Q: The target is a hydrolase with this sequence: MIIAVDFDGTIVEHRYPSIGKEKFFAFETLRALQKDGHQLVLWTYRDGHLLEEAVEYCRSKGVEFYAVNSSYPNEELEPGQSRKIHADLFIDDRIVFGFPGWGEIYQSINPDASSHGAMDYQKQYERAQSKSLNGLWSRFLIWTGLKEK

The starting minibinder is: QPPASDAEMSRALLRFFRIYADDEDLLFRIPRDFAAEALEEDPDVTEEEARDFLREFRGALRIWEALQ

Co-folded model of the target and the binder:
Amino acid sequence: MIIAVDFDGTIVEHRYPSIGKEKFFAFETLRALQKDGHQLVLWTYRDGHLLEEAVEYCRSKGVEFYAVNSSYPNEELEPGQSRKIHADLFIDDRIVFGFPGWGEIYQSINPDASSHGAMDYQKQYERAQSKSLNGLWSRFLIWTGLKEK
Amino acid sequence: QPPASDAEMSRALLRFFRIYADDEDLLFRIPRDFAAEALEEDPDVTEEEARDFLREFRGALRIWEALQ
């Protein structure tokens, strides 16, 4: 698939114009999706040197995009052309049901027999407004003795 | 020590997978036991949140497996 991915608030914390801290398992998931044969498009509000910084930051994390703010490499936007890019899927933290987390995103893109049933969008929205999941991750890693410092 | 960043949490999770990759029983039991304990001991943790954690854990494991 061609997958459009937002940057600020999705890959990193939203600190525009600065680059925020990377989000939990964001780059691991993006690299896994590319290894699975998906093509990633960066679809971001950033422009000019701010866009170049975001692209290079992602490259430094092992992610090179198929296209950046375009539907395919080297596309030039013509007068009157639609500004919305062509992609099979859009990953963005600003969706109606809220951002479900990178682990859930991966499973939605690559479903298996065990990954089902639970698309209750009202509950997804409520969870996305809660910050409890990141708290559980931190507690888990401390509980195992693997999170330090 | 201050709380770790999300990047530090990602690295810690990758280390967990590397340590337990060859022991599927522990690999799945450890997060399940944690979720059960959190649900039992913390009134702010709901059954739904515990299930969401375990679903996210499975997703992260699949991501790690794809990167191997």
């Amino acid at each position: 698939m061609i997958i459009a991915v937002d940057f600020d608030g999705t890959i990193v914390e939203h600190r525009y114009p600065s680059i925020g801290k990377e989000k939990f398992f964001a780059f691991e998931t993006l690299r896994a999706l590319q290894k699975d044969g998906h093509q990633l498009v960066l679809w971001t509000y950033r422009d000019g040197h701010l866009l170049e910084e975001a692209v290079e930051y992602c490259r430094s994390k092992g992610v090179e995009f198929y296209a950046v703010n375009s539907s395919y490499p080297n596309e030039e936007l013509e007068p009157g052309q639609s500004r919305k890019i062509h992609a099979d899927l859009f990953i963005d933290d600003r969706i109606v049901f809220g951002f479900p987390g990178w682990g859930e995103i991966y499973q939605s893109i690559n479903p298996d027999a065990s990954s089902h049933g639970a698309m209750d969008y009202q509950k997804q929205y409520e969870r996305a407004q809660s910050k409890s999941l990141n708290g559980l991750w931190s507690r888990f890693l401390i509980w195992t003795g693997l999170k330090e410092k | 020590q201050p709380p770790a960043s999300d990047a530090e949490m990602s690295r810690a999770l990758l280390r967990f997978f590397r340590i337990y990759a060859d022991d599927e029983d522990l690999l799945f039991r450890i997060p399940r036991d944690f979720a059960a304990e959190a649900l039992e001991e913390d009134p702010d943790v709901t059954e739904e949140e515990a299930r969401d954690f375990l679903r996210e854990f499975r997703g992260a494991l699949r991501i790690w497996e794809a990167l191997q």

A: All structures and outcomes here are computed predictions, untested by experiment.

Q: Would you keep the binder's L67E mutant or drop it?

A: Drop it; predicted binding suffers. L67, on helix 3, rests against the target's E28, R31 and A32. Glutamate forms a salt bridge with R31 but loses E28, whose negative charge may make an acid unwelcome.

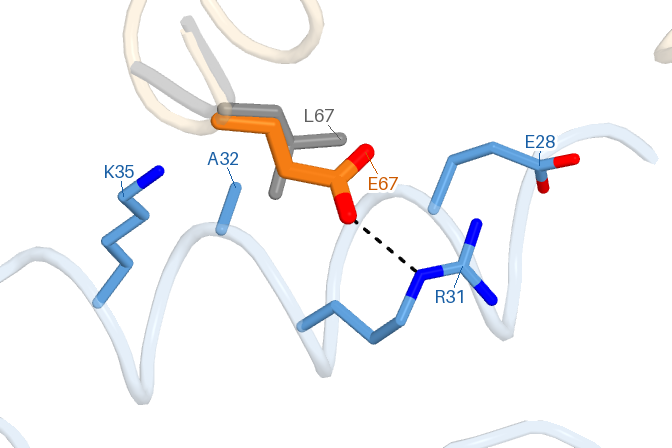
L67E near target E28, R31, A32 and K35, with the old side chain gray, the new one orange and target residues blue. In every panel, a dashed line is a polar contact in that particular model; the description keeps to bonds found in a majority of the models.

Q: Briefly: A4L and binding?

A: It improves predicted binding, so A4L enters the parent sequence. Alanine in this N-terminal loop only grazes target K147. Leucine reaches L141, I142 and K147, and its backbone hydrogen-bonds to S138. Covering that hydrophobic patch probably helps.

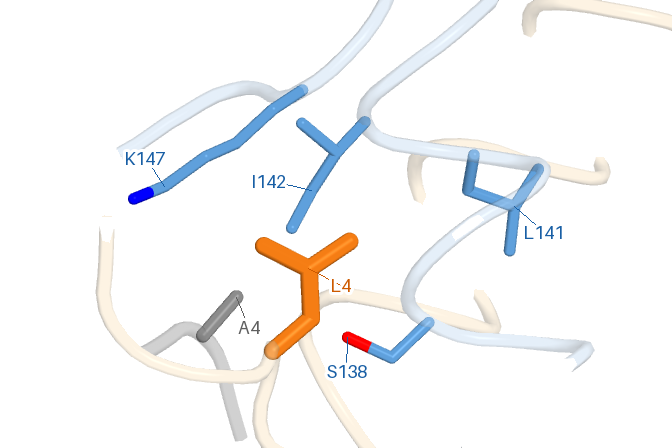
A4L with target S138, L141, I142 and K147.

Q: Which way does binding move with L13A?

A: Neither way, by the prediction, so L13 stays. On helix 1, it contacts target F24, F25, W137 and L141. Alanine loses W137, but the binder's A60 picks it up and S10 and F17 meet F25, which may compensate.

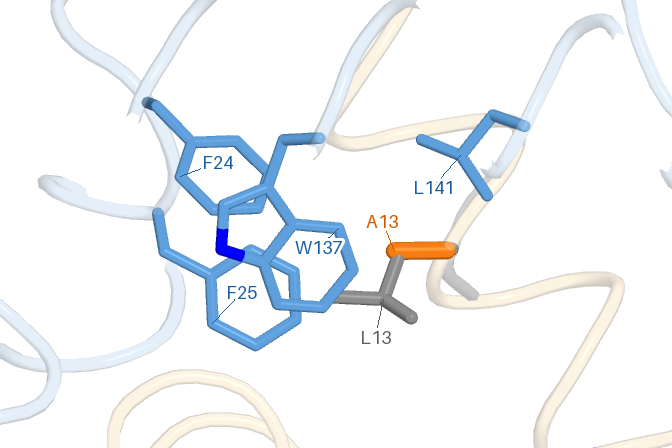
L13A with target F24, F25, W137 and L141.

Q: Does R62D reduce affinity for the target?

A: Yes, predicted affinity falls sharply. From helix 3, R62 lies against target Y106, hydrogen-bonds to the N110 backbone and forms a salt bridge with D112. Aspartate keeps Y106 and bonds to Q107, but loses N110 and D112. A long, positive side chain seems to suit this acidic loop.

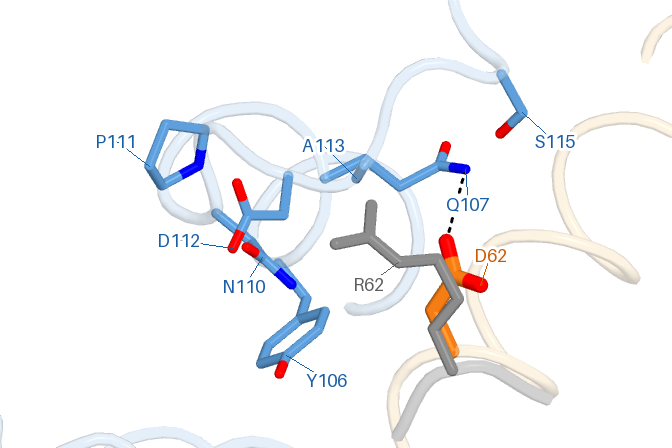
R62D with target Y106, Q107, N110 and D112.

Q: Keep or drop the mutant combining E56D and R62D?

A: Drop it; modelled binding suffers greatly. On helix 3, D56 retains contact with target L133 and W137 and gains hydrogen bonds to W137 and the G103 backbone, but lacks E56's salt bridge with R127. D62 again misses D112. R62D is very damaging alone, so E56D's own effect is unclear.

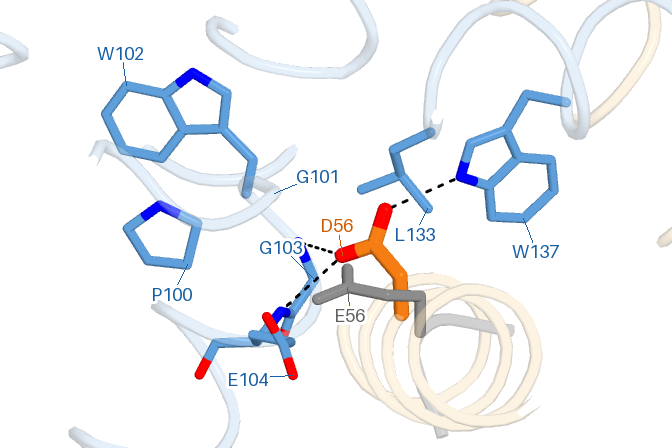
E56D with target G103, E104, L133 and W137.

Q: R55L and binding, in short?

A: It impairs predicted binding. R55, on helix 3, forms a salt bridge with target E104. Leucine still touches E104 and keeps the backbone hydrogen bond to Q107, but cannot pair with the charge, which likely explains the decline.

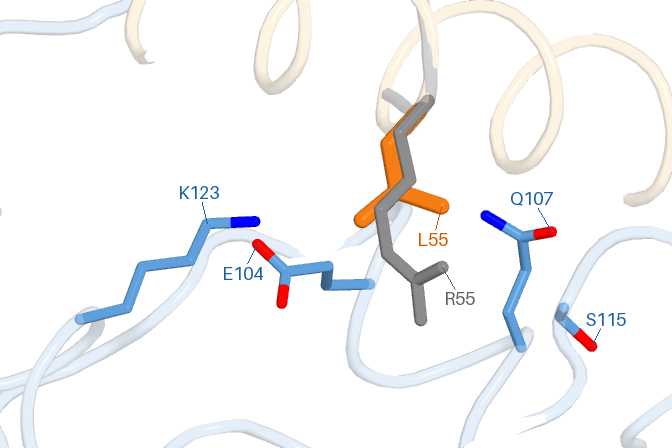
R55L with target E104 and Q107.

Q: In what direction does P31N take binding?

A: Steeply downward, in the prediction. P31, on helix 2, sits against target F140, whereas asparagine finds no stable partner and the binder's pose shifts. Proline's nonpolar ring may suit the aromatic surface, and its rigidity may help shape the helix.

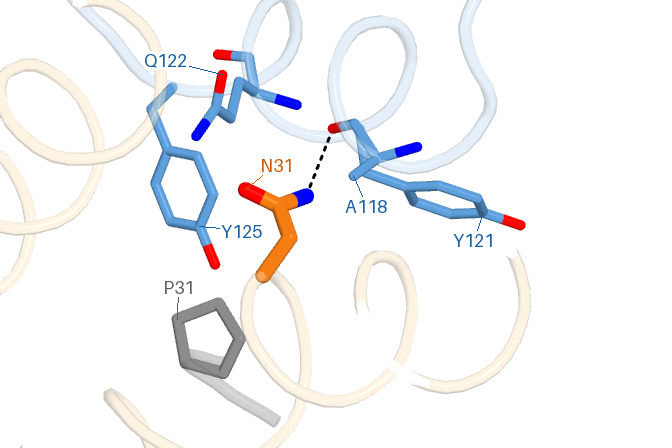
P31N with target A118, Y121, Q122 and Y125, the old binder laid onto the new pose.

Q: Do A12L and D52A together reduce affinity?

A: No, computed affinity increases, and both join the parent sequence. On helix 1, A12 touches only target L141, while leucine also reaches L146 and K147. On helix 3, A52 gives up aspartate's salt bridge with R127 but still touches it and adds L133. Extra hydrophobic contact is a plausible cause, though neither mutation is seen alone.

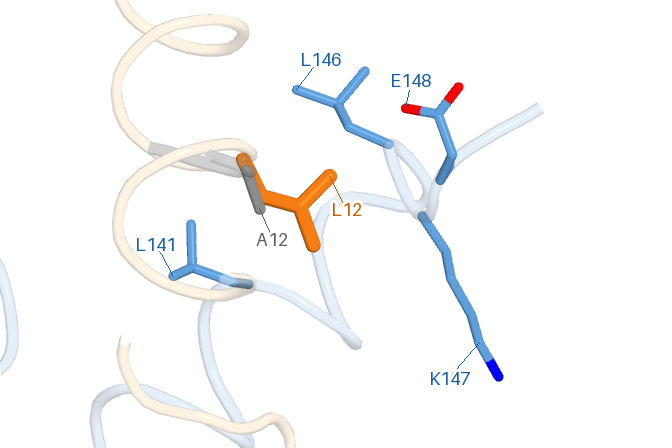
A12L with target L141, L146 and K147.

Q: Would you keep R15T with L67N?

A: No; predicted binding suffers. Position 15, on helix 1, only brushes target L146 either way. N67 hydrogen-bonds to the E28 backbone but loses leucine's contact with R31. Together with L67E, this suggests a nonpolar preference at 67, although R15T may contribute.

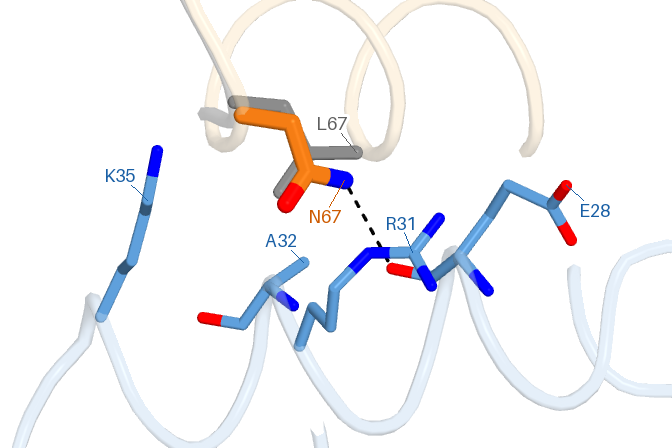
L67N with target E28, R31, A32 and K35.

Q: Briefly: I30A plus F34Y?

A: They badly impair modelled binding. On helix 2, I30 covers target F140 and W143, and F34 touches both, along with L136 and R139. In the mutant's altered pose, A30 has no lasting contact and Y34 retains only L136. Uncovering those aromatic rings probably costs much of the grip.

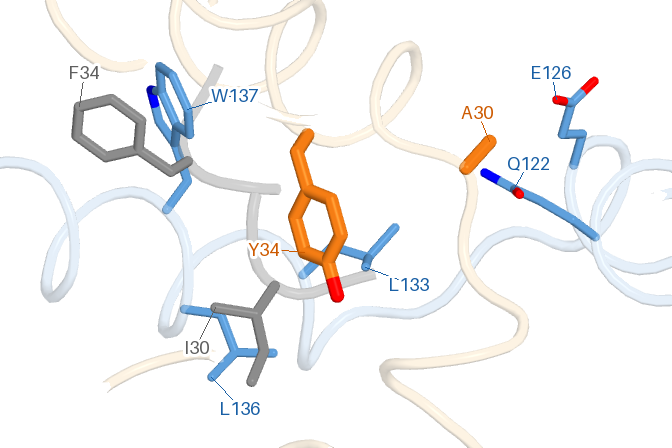
F34Y and I30A with target L133, L136 and W137, the old binder laid onto the new pose.

Q: Which direction does binding go with F53A?

A: Far downward, as predicted. F53 projects from helix 3 against target L136, W137 and F140. With alanine, the binder has no reliable placement, so new contacts cannot be read. The large ring appears to anchor the interface.

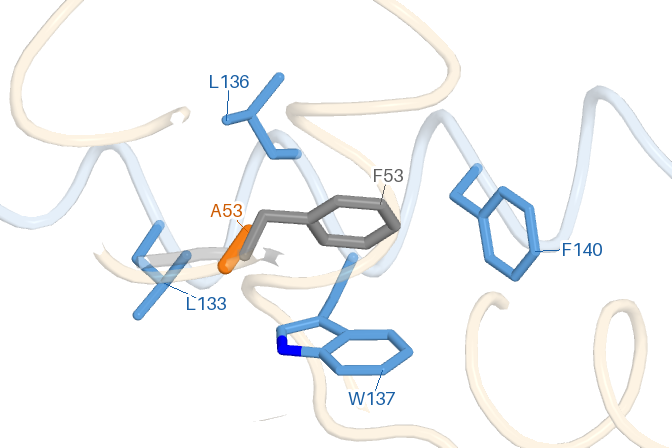
F53A with target L133, L136, W137 and F140, the mutant laid onto the earlier design's pose.

Q: Does R15E with F34Y lower affinity?

A: Yes, predicted affinity decreases. E15 sits closer against target L146 than arginine does, and Y34 keeps phenylalanine's partners while adding a hydrogen bond to the F140 backbone. These contacts don't explain the decline. Since tyrosine fits here, I30A may account for much of the larger loss in the other F34Y mutant.

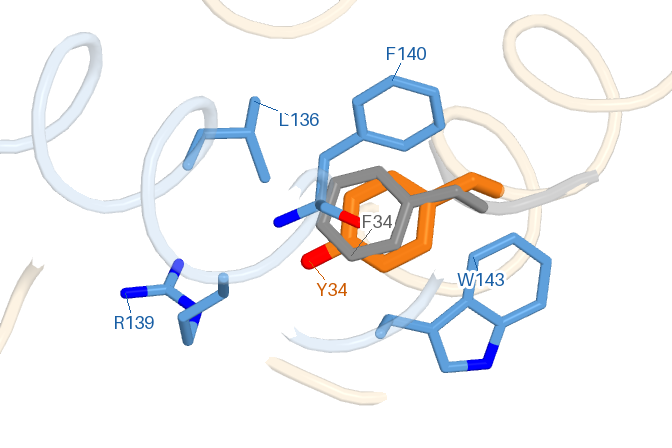
F34Y with target L136, R139, F140 and W143.

Q: Keep or drop F17N with R58Y?

A: Drop it; computed binding suffers severely. F17, on helix 1, only skims target F25, and R58, on helix 3, lightly touches Q107, D112 and S114. The mutant's placement is too uncertain to give contacts. F17 might support the binder's fold, or R58's charge might matter near D112, but the two cannot be separated.

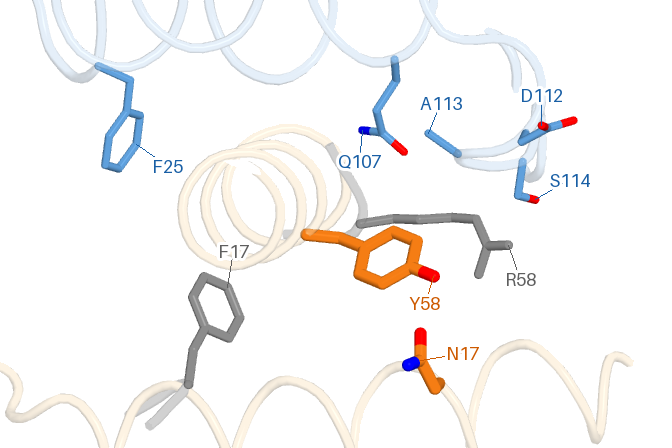
R58Y and F17N with target F25, Q107, D112 and S114.

Q: In short, S10T with I63V?

A: They improve predicted binding, and both enter the parent sequence. On helix 1, T10 preserves serine's hydrogen bond to the target's F25 backbone and adds nonpolar contact with that residue. On helix 3, V63 keeps isoleucine's contacts with F25, E28, T29 and Y106 and adds A32. A snugger fit around F25 is plausible, with the credit unresolved.

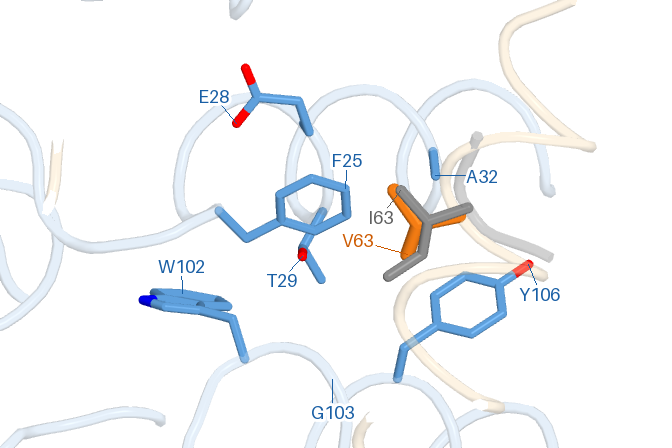
I63V with target F25, E28, T29, A32 and Y106.

Q: Which way does Q1E with E48Y move binding?

A: There is no clear predicted change, so neither is kept. At the N-terminus, E1 loses glutamine's contact with target I142. On helix 3, Y48 removes a negative charge near target E126 and lies against E126, R127 and S130. The effects may cancel, or both may be small.

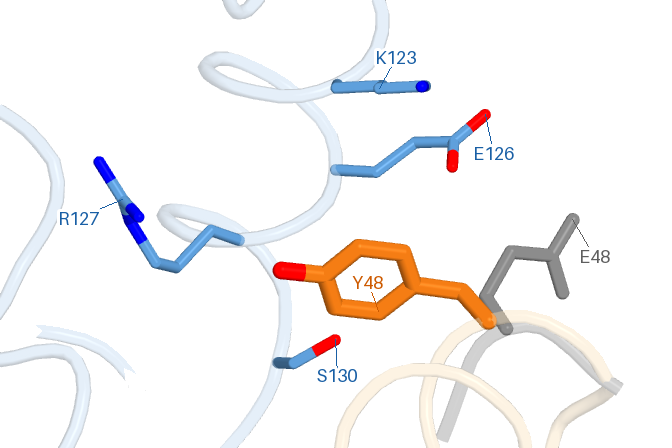
E48Y with target E126, R127 and S130.

Q: Does V63T reduce affinity?

A: Yes, predicted affinity drops greatly. Threonine still touches target F25, T29 and Y106 but loses E28 and A32. It resembles valine in shape, so the likely problem is burying a hydroxyl in a largely nonpolar pocket.

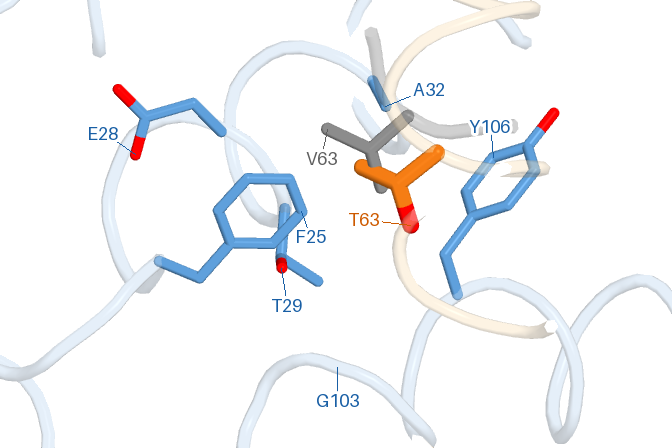
V63T with target F25, E28, T29, A32 and Y106.

Q: Which design comes out best overall?

A: The one carrying A4L, S10T, A12L, D52A and I63V, with a confidently modelled interface and far better predicted binding than the start: QPPLSDAEMTRLLLRFFRIYADDEDLLFRIPRDFAAEALEEDPDVTEEEARAFLREFRGALRVWEALQ

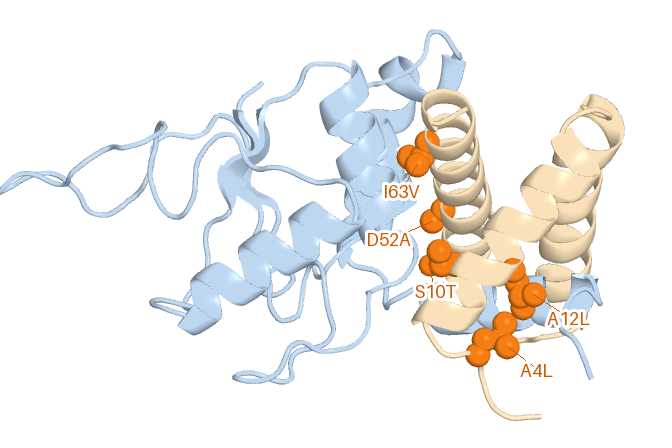
The whole final complex, with the target pale blue, the binder pale orange and side chains that differ from the start as orange spheres.

Q: What does this target want from a binder?

A: The predictions favor hydrophobic cover for the target's L136, W137, F140 and W143, supplied by the binder's aromatic F53 and F34, with I30 and P31 alongside. They also favor leucine at binder position 4 and probably 12, around target L141; a nonpolar side chain such as valine at 63, with T10 nearby, against target F25; and leucine at 67. The binder's R55 and R62 supply positive charge for the target's E104 and D112.

Avoid shrinking F53, placing polar residues at 31, 63 or 67, or removing those positive charges. Shrinking I30, introducing F34Y and changing F17 or R58 look risky, though that evidence comes only from paired mutations. Position 13 tolerates alanine without a predicted gain.